# Side-chain substitutions in a minibinder against centromere protein X

Target, centromere protein X from the cat family (Felidae): MEGTSGGFRKELVGKLLQLHFKDDKTKVSGDALRLMAELLKIFVVEAAIRSVRQAQAEDLALVDVDQLEKVLPQLLLDF

Starting design, a 69-residue minibinder: ESLADAIKELFELIQEDINDLIEEIEESPDDSEEKRLLLQAVRVIKRFLERLFERQLRRAEEEEEEEEQ

In silico complex, binder last:
């Protein structure tokens, strides 16, 4: 399992199921916010990795908003 | 709960998670260029998200003020 890009998406699905399995109707909105926060964390990690790769491909010593803006369109399609 | 309250709660959760991520990367024993770039990237994204959430919170508060008038 560790050799595929699909492993990352499987981990995401597993986290979503774990949050849902904690289901308590009095906490549905709180569970939704926790799920959104986990998805955003995963998105941030992926965006950061791609921004670093973009800066390296451009032979830059810095990562700036420009690199983030260049990787966001494809990242959004891949999610 | 209100939209503004939900935005504040989500922002607090994300800030905590991003700060934990930065701390985890900083605790890594390597001192590589890749570590430095990764920290920089996460800080750029953190600043971007802070501005985005602040804008969304202000819009929600403005919408509430308009309904009162």
């Amino acid at each position: 399992m560790e050799g595929t890009s699909g492993g990352f998406r499987k981990e995401l699905v597993g986290k979503l199921l774990q949050l849902h399995f904690k289901d308590d109707k009095t906490k549905v909105s709180g569970d939704a916010l926790r799920l959104m926060a986990e998805l955003l964390k995963i998105f941030v990690v992926e965006a950061a990795i791609r921004s670093v790769r973009q800066a390296q491909a451009e032979d830059l010593a810095l990562v700036d908003v420009d690199q983030l803006e260049k990787v966001l369109p494809q990242l959004l399609l891949d999610f | 709960e209100s939209l503004a309250d939900a935005i504040k709660e989500l922002f607090e959760l994300i800030q905590e998670d991003i700060n934990d991520l930065i701390e985890e990367i900083e605790e890594s024993p390597d001192d590589s260029e890749e570590k430095r770039l990764l920290l920089q990237a996460v800080r750029v994204i953190k600043r971007f998200l802070e501005r985005l959430f602040e804008r969304q919170l202000r819009r929600a508060e403005e919408e509430e003020e308009e309904e009162e008038q």

The site was a largely hydrophobic surface running along a target helix from Leu33 to Gln56, across a loop at Ala61 to Asp64, and onto the following helix. Binder helix 1 laid Leu10, Leu13 and Ile14 around target Ala37. Binder helix 2 placed Leu37, Gln40 and Ala41 against the loop, and Ile45 and Phe48 against target Leu68.

All structures and effects on binding were computed rather than measured. Each variant was built from the running best, initially the starting design, and compared with it.

## 1. Asp17Glu

Asp17Glu, in binder helix 1, left the ranking about the same. The aspartate had rested against target Lys41, near the like charge of Glu38. In the new pose, glutamate instead met target Phe8, Arg9 and Leu12, forming a salt bridge with Arg9 and a hydrogen bond to its backbone. Lost packing by binder Leu10 and Leu13 may have offset these gains. The substitution was not kept.

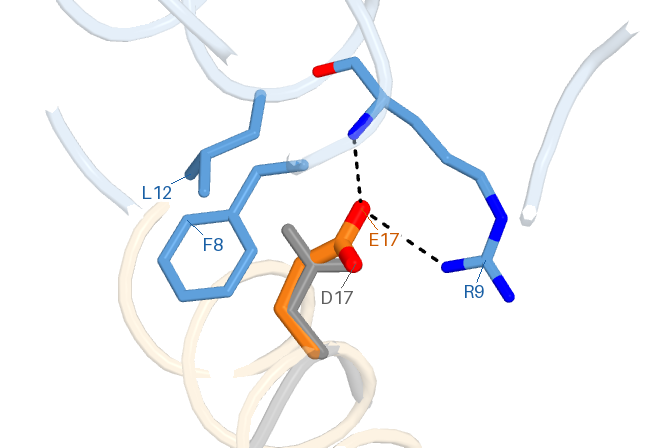
Asp17Glu beside target Phe8, Arg9 and Leu12, with the old binder overlaid on the new pose (old side chain gray, new orange, target residues blue). In every panel, a dashed line is a polar contact in that particular model; some don't hold up in repeat predictions, and the text doesn't count them.

## 2. Leu37His and Ile45Val

Combining Leu37His and Ile45Val in helix 2 sharply decreased predicted affinity. Binder Leu37 had nestled among target Val52, Leu62 and Val63, while Ile45 had covered target Val44, Ala47, Ala48 and Leu68. The variant could not be placed reliably. Either added polarity or reduced volume might have disturbed these nonpolar patches.

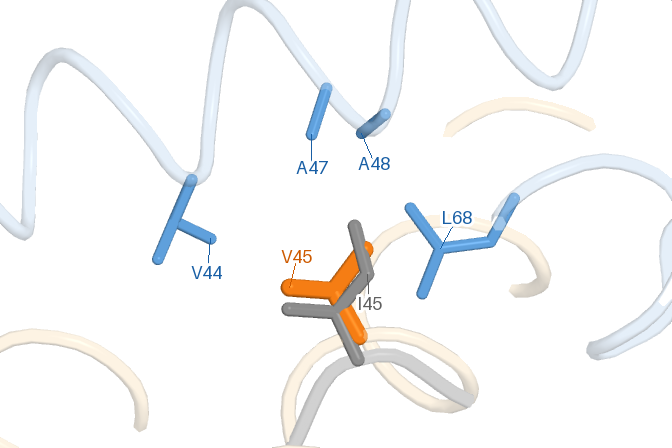
Ile45Val with target Val44, Ala47, Ala48 and Leu68.

## 3. Leu37Tyr

With Leu37Tyr alone, the design ranked lower. No dependable pose emerged, so the new contacts were unknown. A rigid ring with a polar hydroxyl plausibly fitted less well than leucine between target Val52 and the loop.

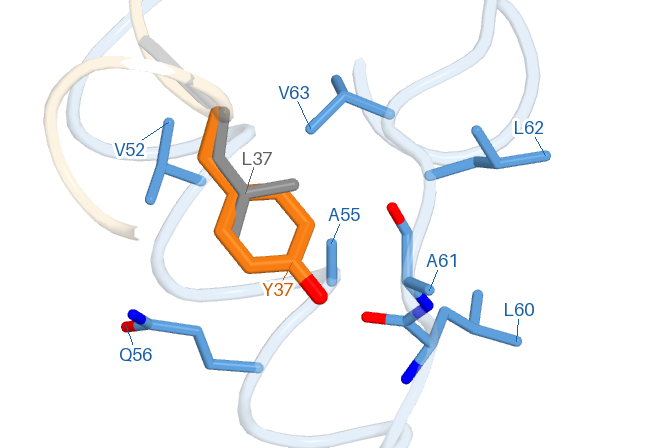
Leu37Tyr overlaid on the earlier pose, near target Val52, Gln56, Leu62 and Val63.

## 4. Leu13Tyr and Leu37Phe

The variant carrying Leu13Tyr in helix 1 and Leu37Phe in helix 2 ranked far worse. The leucines had occupied opposite ends of the site, with binder Leu13 against target Leu33 and Ala37. Aromatic bulk could have crowded either end, but the binding geometry was too uncertain to tell.

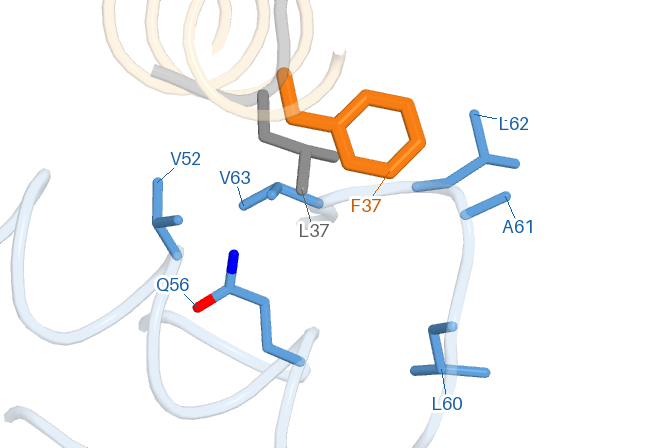
Leu37Phe superimposed on the earlier pose, with target Val52, Leu62 and Val63.

## 5. Glu34Pro and Leu37Gln

Predicted affinity decreased with Glu34Pro and Leu37Gln, both in helix 2. Binder Glu34 had only grazed target Gln56, and the replacements could not be positioned with confidence. Proline may have distorted the helix, or glutamine's amide may have suited the hydrophobic patch at target Val52 poorly.

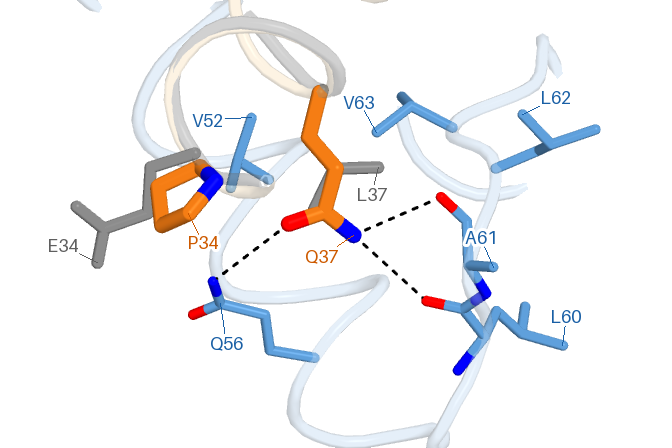
Leu37Gln and Glu34Pro near target Val52, Gln56 and Leu60 through Val63.

## 6. Asp17Lys

Reversing a helix 1 charge with Asp17Lys lowered the ranking. Lysine replaced the repulsion from target Glu38 with a salt bridge and lay against target Ala37 and Lys41, while binder Leu13 lost touch with Ala37. Salt bridges must compete with solvation by water, so this one perhaps did not repay the lost packing.

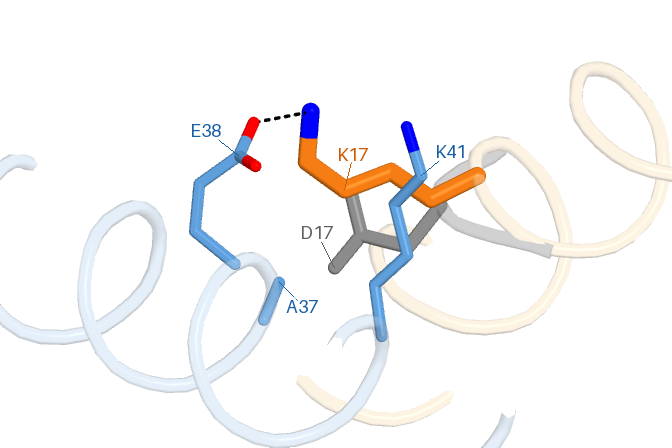
Asp17Lys with target Ala37, Glu38 and Lys41.

## 7. Leu37Phe and Ala41Trp

A large decrease in predicted affinity followed Leu37Phe and Ala41Trp, a turn apart on helix 2. The methyl group of binder Ala41 had fitted against target Ala48 and Val63. Tryptophan probably needed more room than this space offered, although no reliable pose was obtained and the phenylalanine could also have contributed.

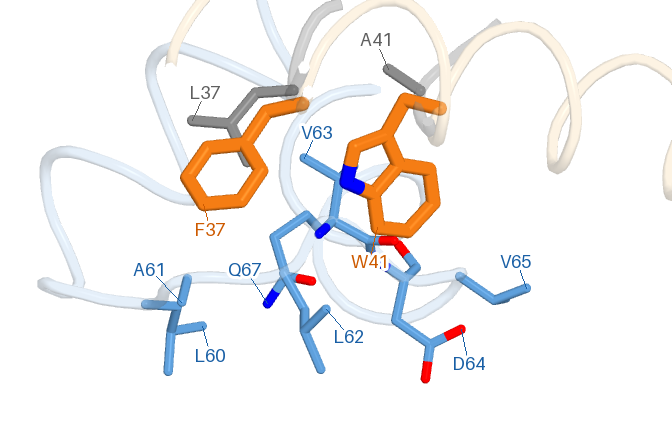
Ala41Trp and Leu37Phe overlaid on the earlier pose, beside target Leu60 through Val65.

## 8. Leu10Met and Ala41Leu

Leu10Met in helix 1, together with Ala41Leu in helix 2, ranked much lower. Binder Leu10 had touched target Met36, Ala37 and Leu40, but the variant's placement was unresolved. Crowding at binder position 41 was again plausible, though its effect could not be separated from that of the more flexible methionine.

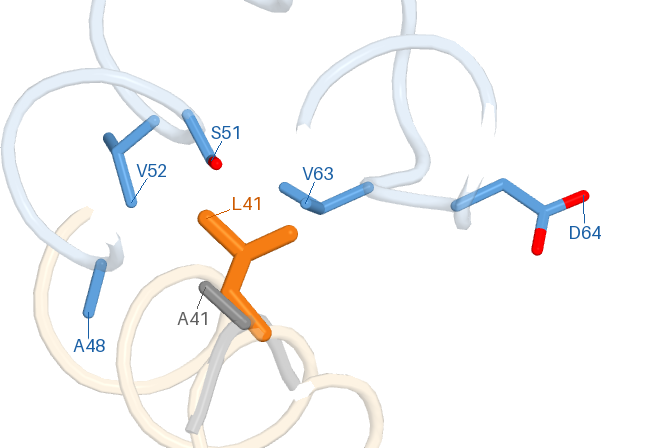
Ala41Leu superimposed on the earlier pose, among target Ala48, Ser51, Val52 and Val63.

## 9. Leu37Tyr and Gln40Met

The helix 2 pair Leu37Tyr and Gln40Met ranked worse than the starting design, still the running best. Tyrosine contacted target Val52, Gln56, Ala61 and Val63 and hydrogen-bonded to the backbone of target Leu60. Methionine lay along the loop but could not reproduce glutamine's hydrogen bond to the backbone of target Val63. Binder Arg36 also lost its bond to the backbone of target Ala61. The new interactions apparently did not compensate for the old.

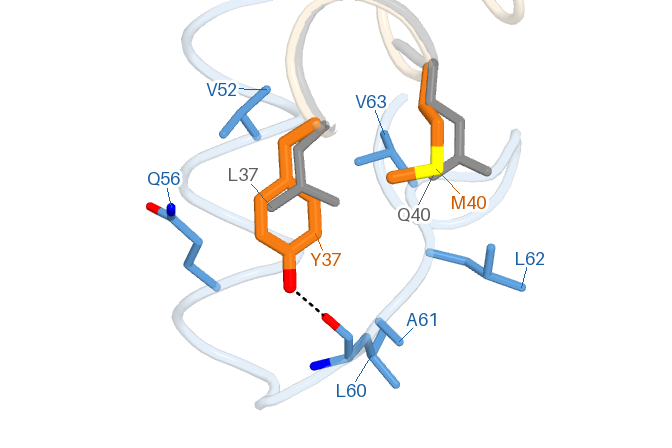
Leu37Tyr and Gln40Met with target Val52, Gln56 and Leu60 through Val63.

## 10. Ile45Val

On its own, Ile45Val greatly increased predicted affinity and became the running best. Valine, one carbon smaller, retained the contacts with target Val44, Ala47, Ala48 and Leu68. Elsewhere, binder Phe48 reached target Leu72 and binder Phe53 reached target Leu40, although Leu13 parted from target Ala37. Trimming the side chain may have let helix 2 settle more favorably. In hindsight, histidine was the likely liability in variant 2.

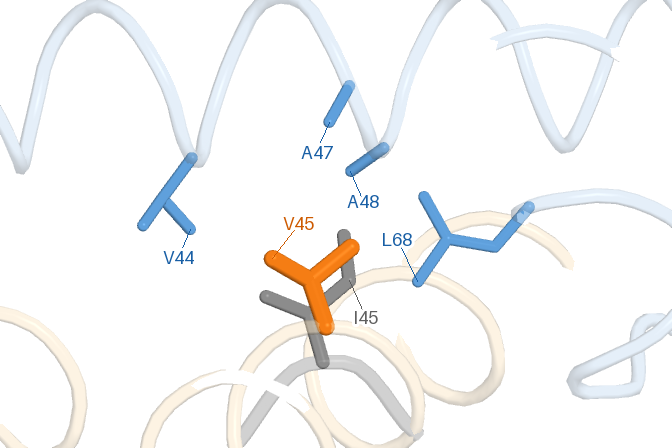
Ile45Val among target Val44, Ala47, Ala48 and Leu68.

## 11. Leu13Tyr and Leu49Met

Adding Leu13Tyr in helix 1 and Leu49Met in helix 2 made the design rank far lower. Tyrosine kept leucine's contact with target Leu33 but lost that with Arg34, and binder Ile14 separated from target Lys41. Methionine merely brushed target Leu40 and Val44, much as leucine had brushed Val44. These modest changes did not readily explain so large a drop.

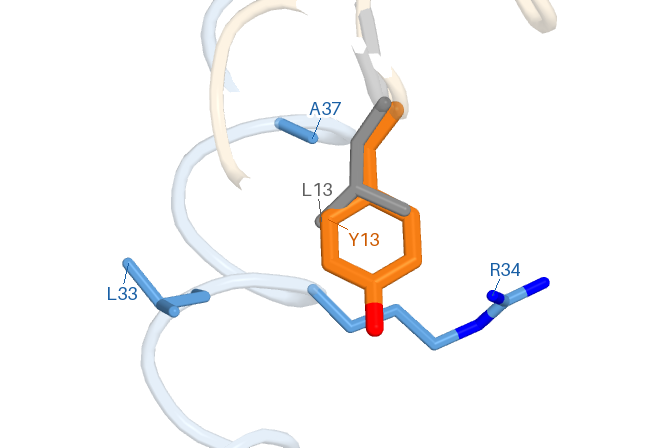
Leu13Tyr with target Leu33, Arg34 and Ala37.

## 12. Asp17Thr and Phe48Tyr

Asp17Thr in helix 1 and Phe48Tyr in helix 2 together ranked higher, and both were carried forward. Threonine removed the negative charge near target Glu38 and rested on Ala37, Leu40 and Lys41. Tyrosine preserved the ring's contacts with target Leu68 and Leu72 and added Val65. Binder Leu21 gained packing against target Lys41, Val44 and Val45, while binder Glu9 and Leu10 lost contacts. Relief of repulsion, broader packing or both could have accounted for the gain.

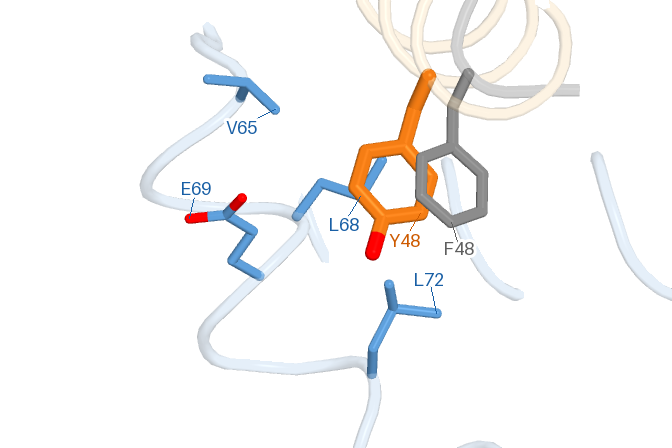
Phe48Tyr with target Val65, Leu68, Glu69 and Leu72.

## 13. Leu13Phe

Predicted affinity increased with Leu13Phe in helix 1, giving a new running best. Leucine had by then touched only target Leu33, whereas phenylalanine lay across Met36 and Ala37. Binder Leu37 also regained target Leu62. The flat ring probably covered its nonpolar patch better. Tyrosine's hydroxyl might have explained the contrast with variants 4 and 11, but each had carried another substitution.

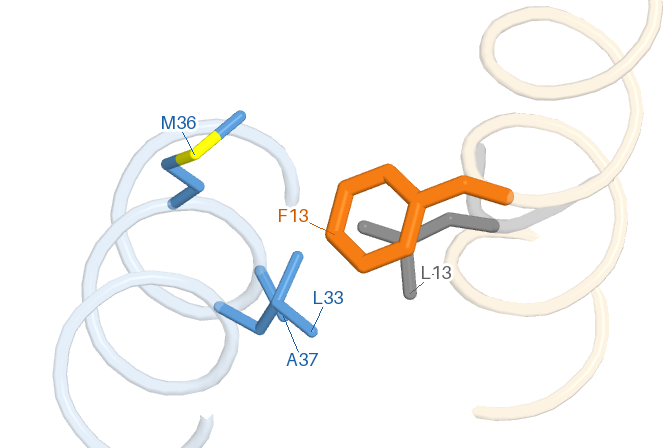
Leu13Phe beside target Leu33, Met36 and Ala37.

## 14. Leu38Phe

Leu38Phe, in helix 2, left predicted affinity essentially unchanged and was not retained. In the running best, leucine only skimmed target Ala48 and Ile49. Phenylalanine engaged both, along with target Val45, but binder Val42 lost its contact with target Val44. Packing seemed to have been redistributed without net benefit.

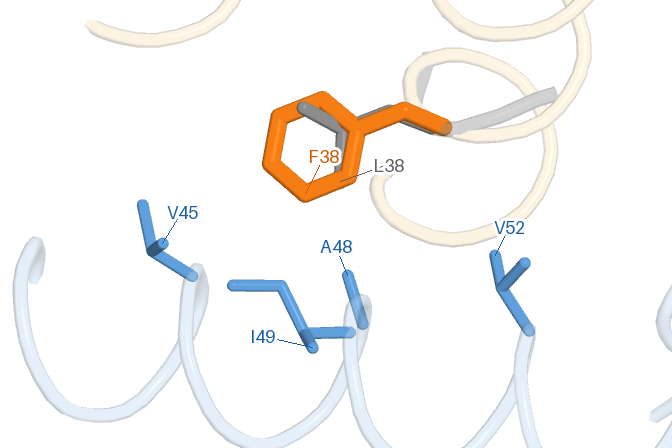
Leu38Phe with target Val45, Ala48, Ile49 and Val52.

## 15. Leu21Met

The helix 1 substitution Leu21Met ranked worse. Methionine touched target Lys41, Val44 and Val45 just as leucine had, yet binder Leu37 drew away from target Leu62, and binder Val42 from target Val44. The unbranched chain may have cost more entropy to immobilize, or shifted the seating of helix 2.

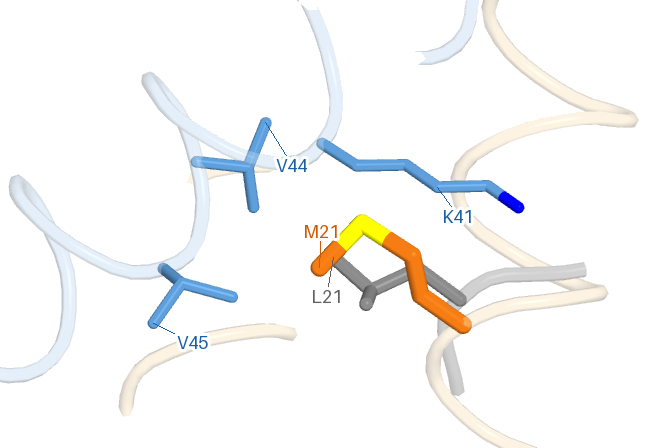
Leu21Met against target Lys41, Val44 and Val45.

## 16. Val44Leu

Val44Leu in binder helix 2 decreased predicted affinity. Valine had contacted target Val63, and leucine extended to Asp64 and Val65 as well. However, binder Leu37 and Gln40 both lost target Leu62, and Gln40 lost its hydrogen bond to the Val63 backbone. The extra bulk probably eased the helix away from the loop.

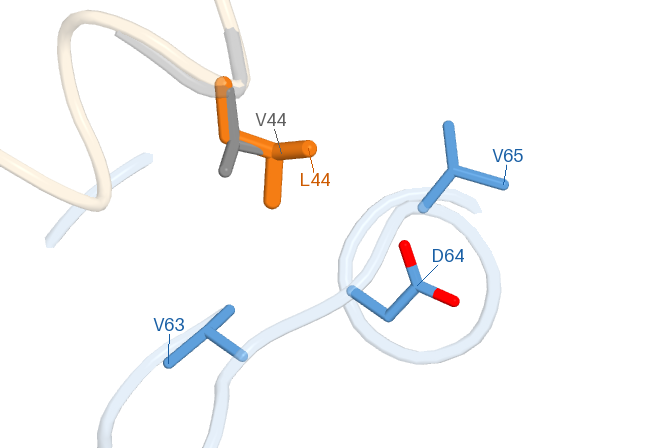
Val44Leu beside target Val63, Asp64 and Val65, with the old binder overlaid on the new pose.

## The final design

Variant 13 was the overall best. It combined Leu13Phe, Asp17Thr, Ile45Val and Phe48Tyr, ranked far higher than the starting design, and had a confidently predicted interface.

Final sequence: ESLADAIKELFEFIQETINDLIEEIEESPDDSEEKRLLLQAVRVVKRYLERLFERQLRRAEEEEEEEEQ

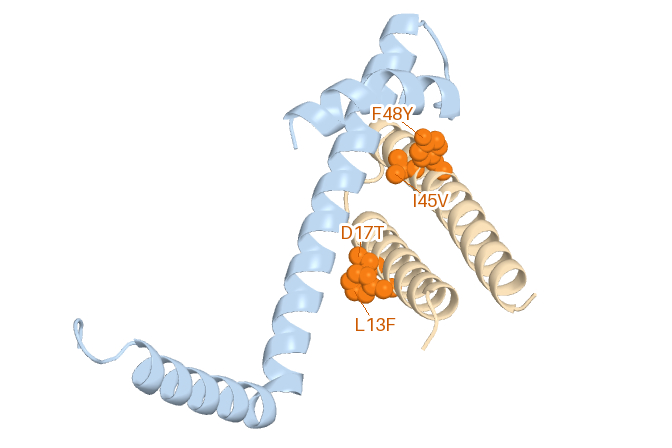
The final complex, with the target pale blue, the binder pale orange and the substituted side chains as orange spheres.

## What the target wants from a binder

On binder helix 1, the predictions favored phenylalanine at position 13 over target Met36 and Ala37, and leucine rather than methionine at 21 against target Lys41, Val44 and Val45. At 17, neither glutamate nor lysine helped despite forming salt bridges, whereas small, neutral threonine was favored jointly with Tyr48. Binder Glu24 formed a salt bridge with target Lys41, though its contribution went untested.

On helix 2, the clearest preference was for compact valine at 45, facing target Val44, Ala47, Ala48 and Leu68, while the nearby ring of Tyr48 covered target Val65 to Leu72. Along the target loop, the predictions favored binder Leu37, Ala41 and Val44, with Gln40 hydrogen-bonding to the backbone of target Val63. They argued against tyrosine at 37 and leucine at 44. Paired substitutions also cast doubt on other polar or aromatic residues at 37, methionine at 40, bulk at 41 and tyrosine at 13. Overall, they favored nonpolar side chains sized to cover the target's helices while leaving the contacts with its loop intact.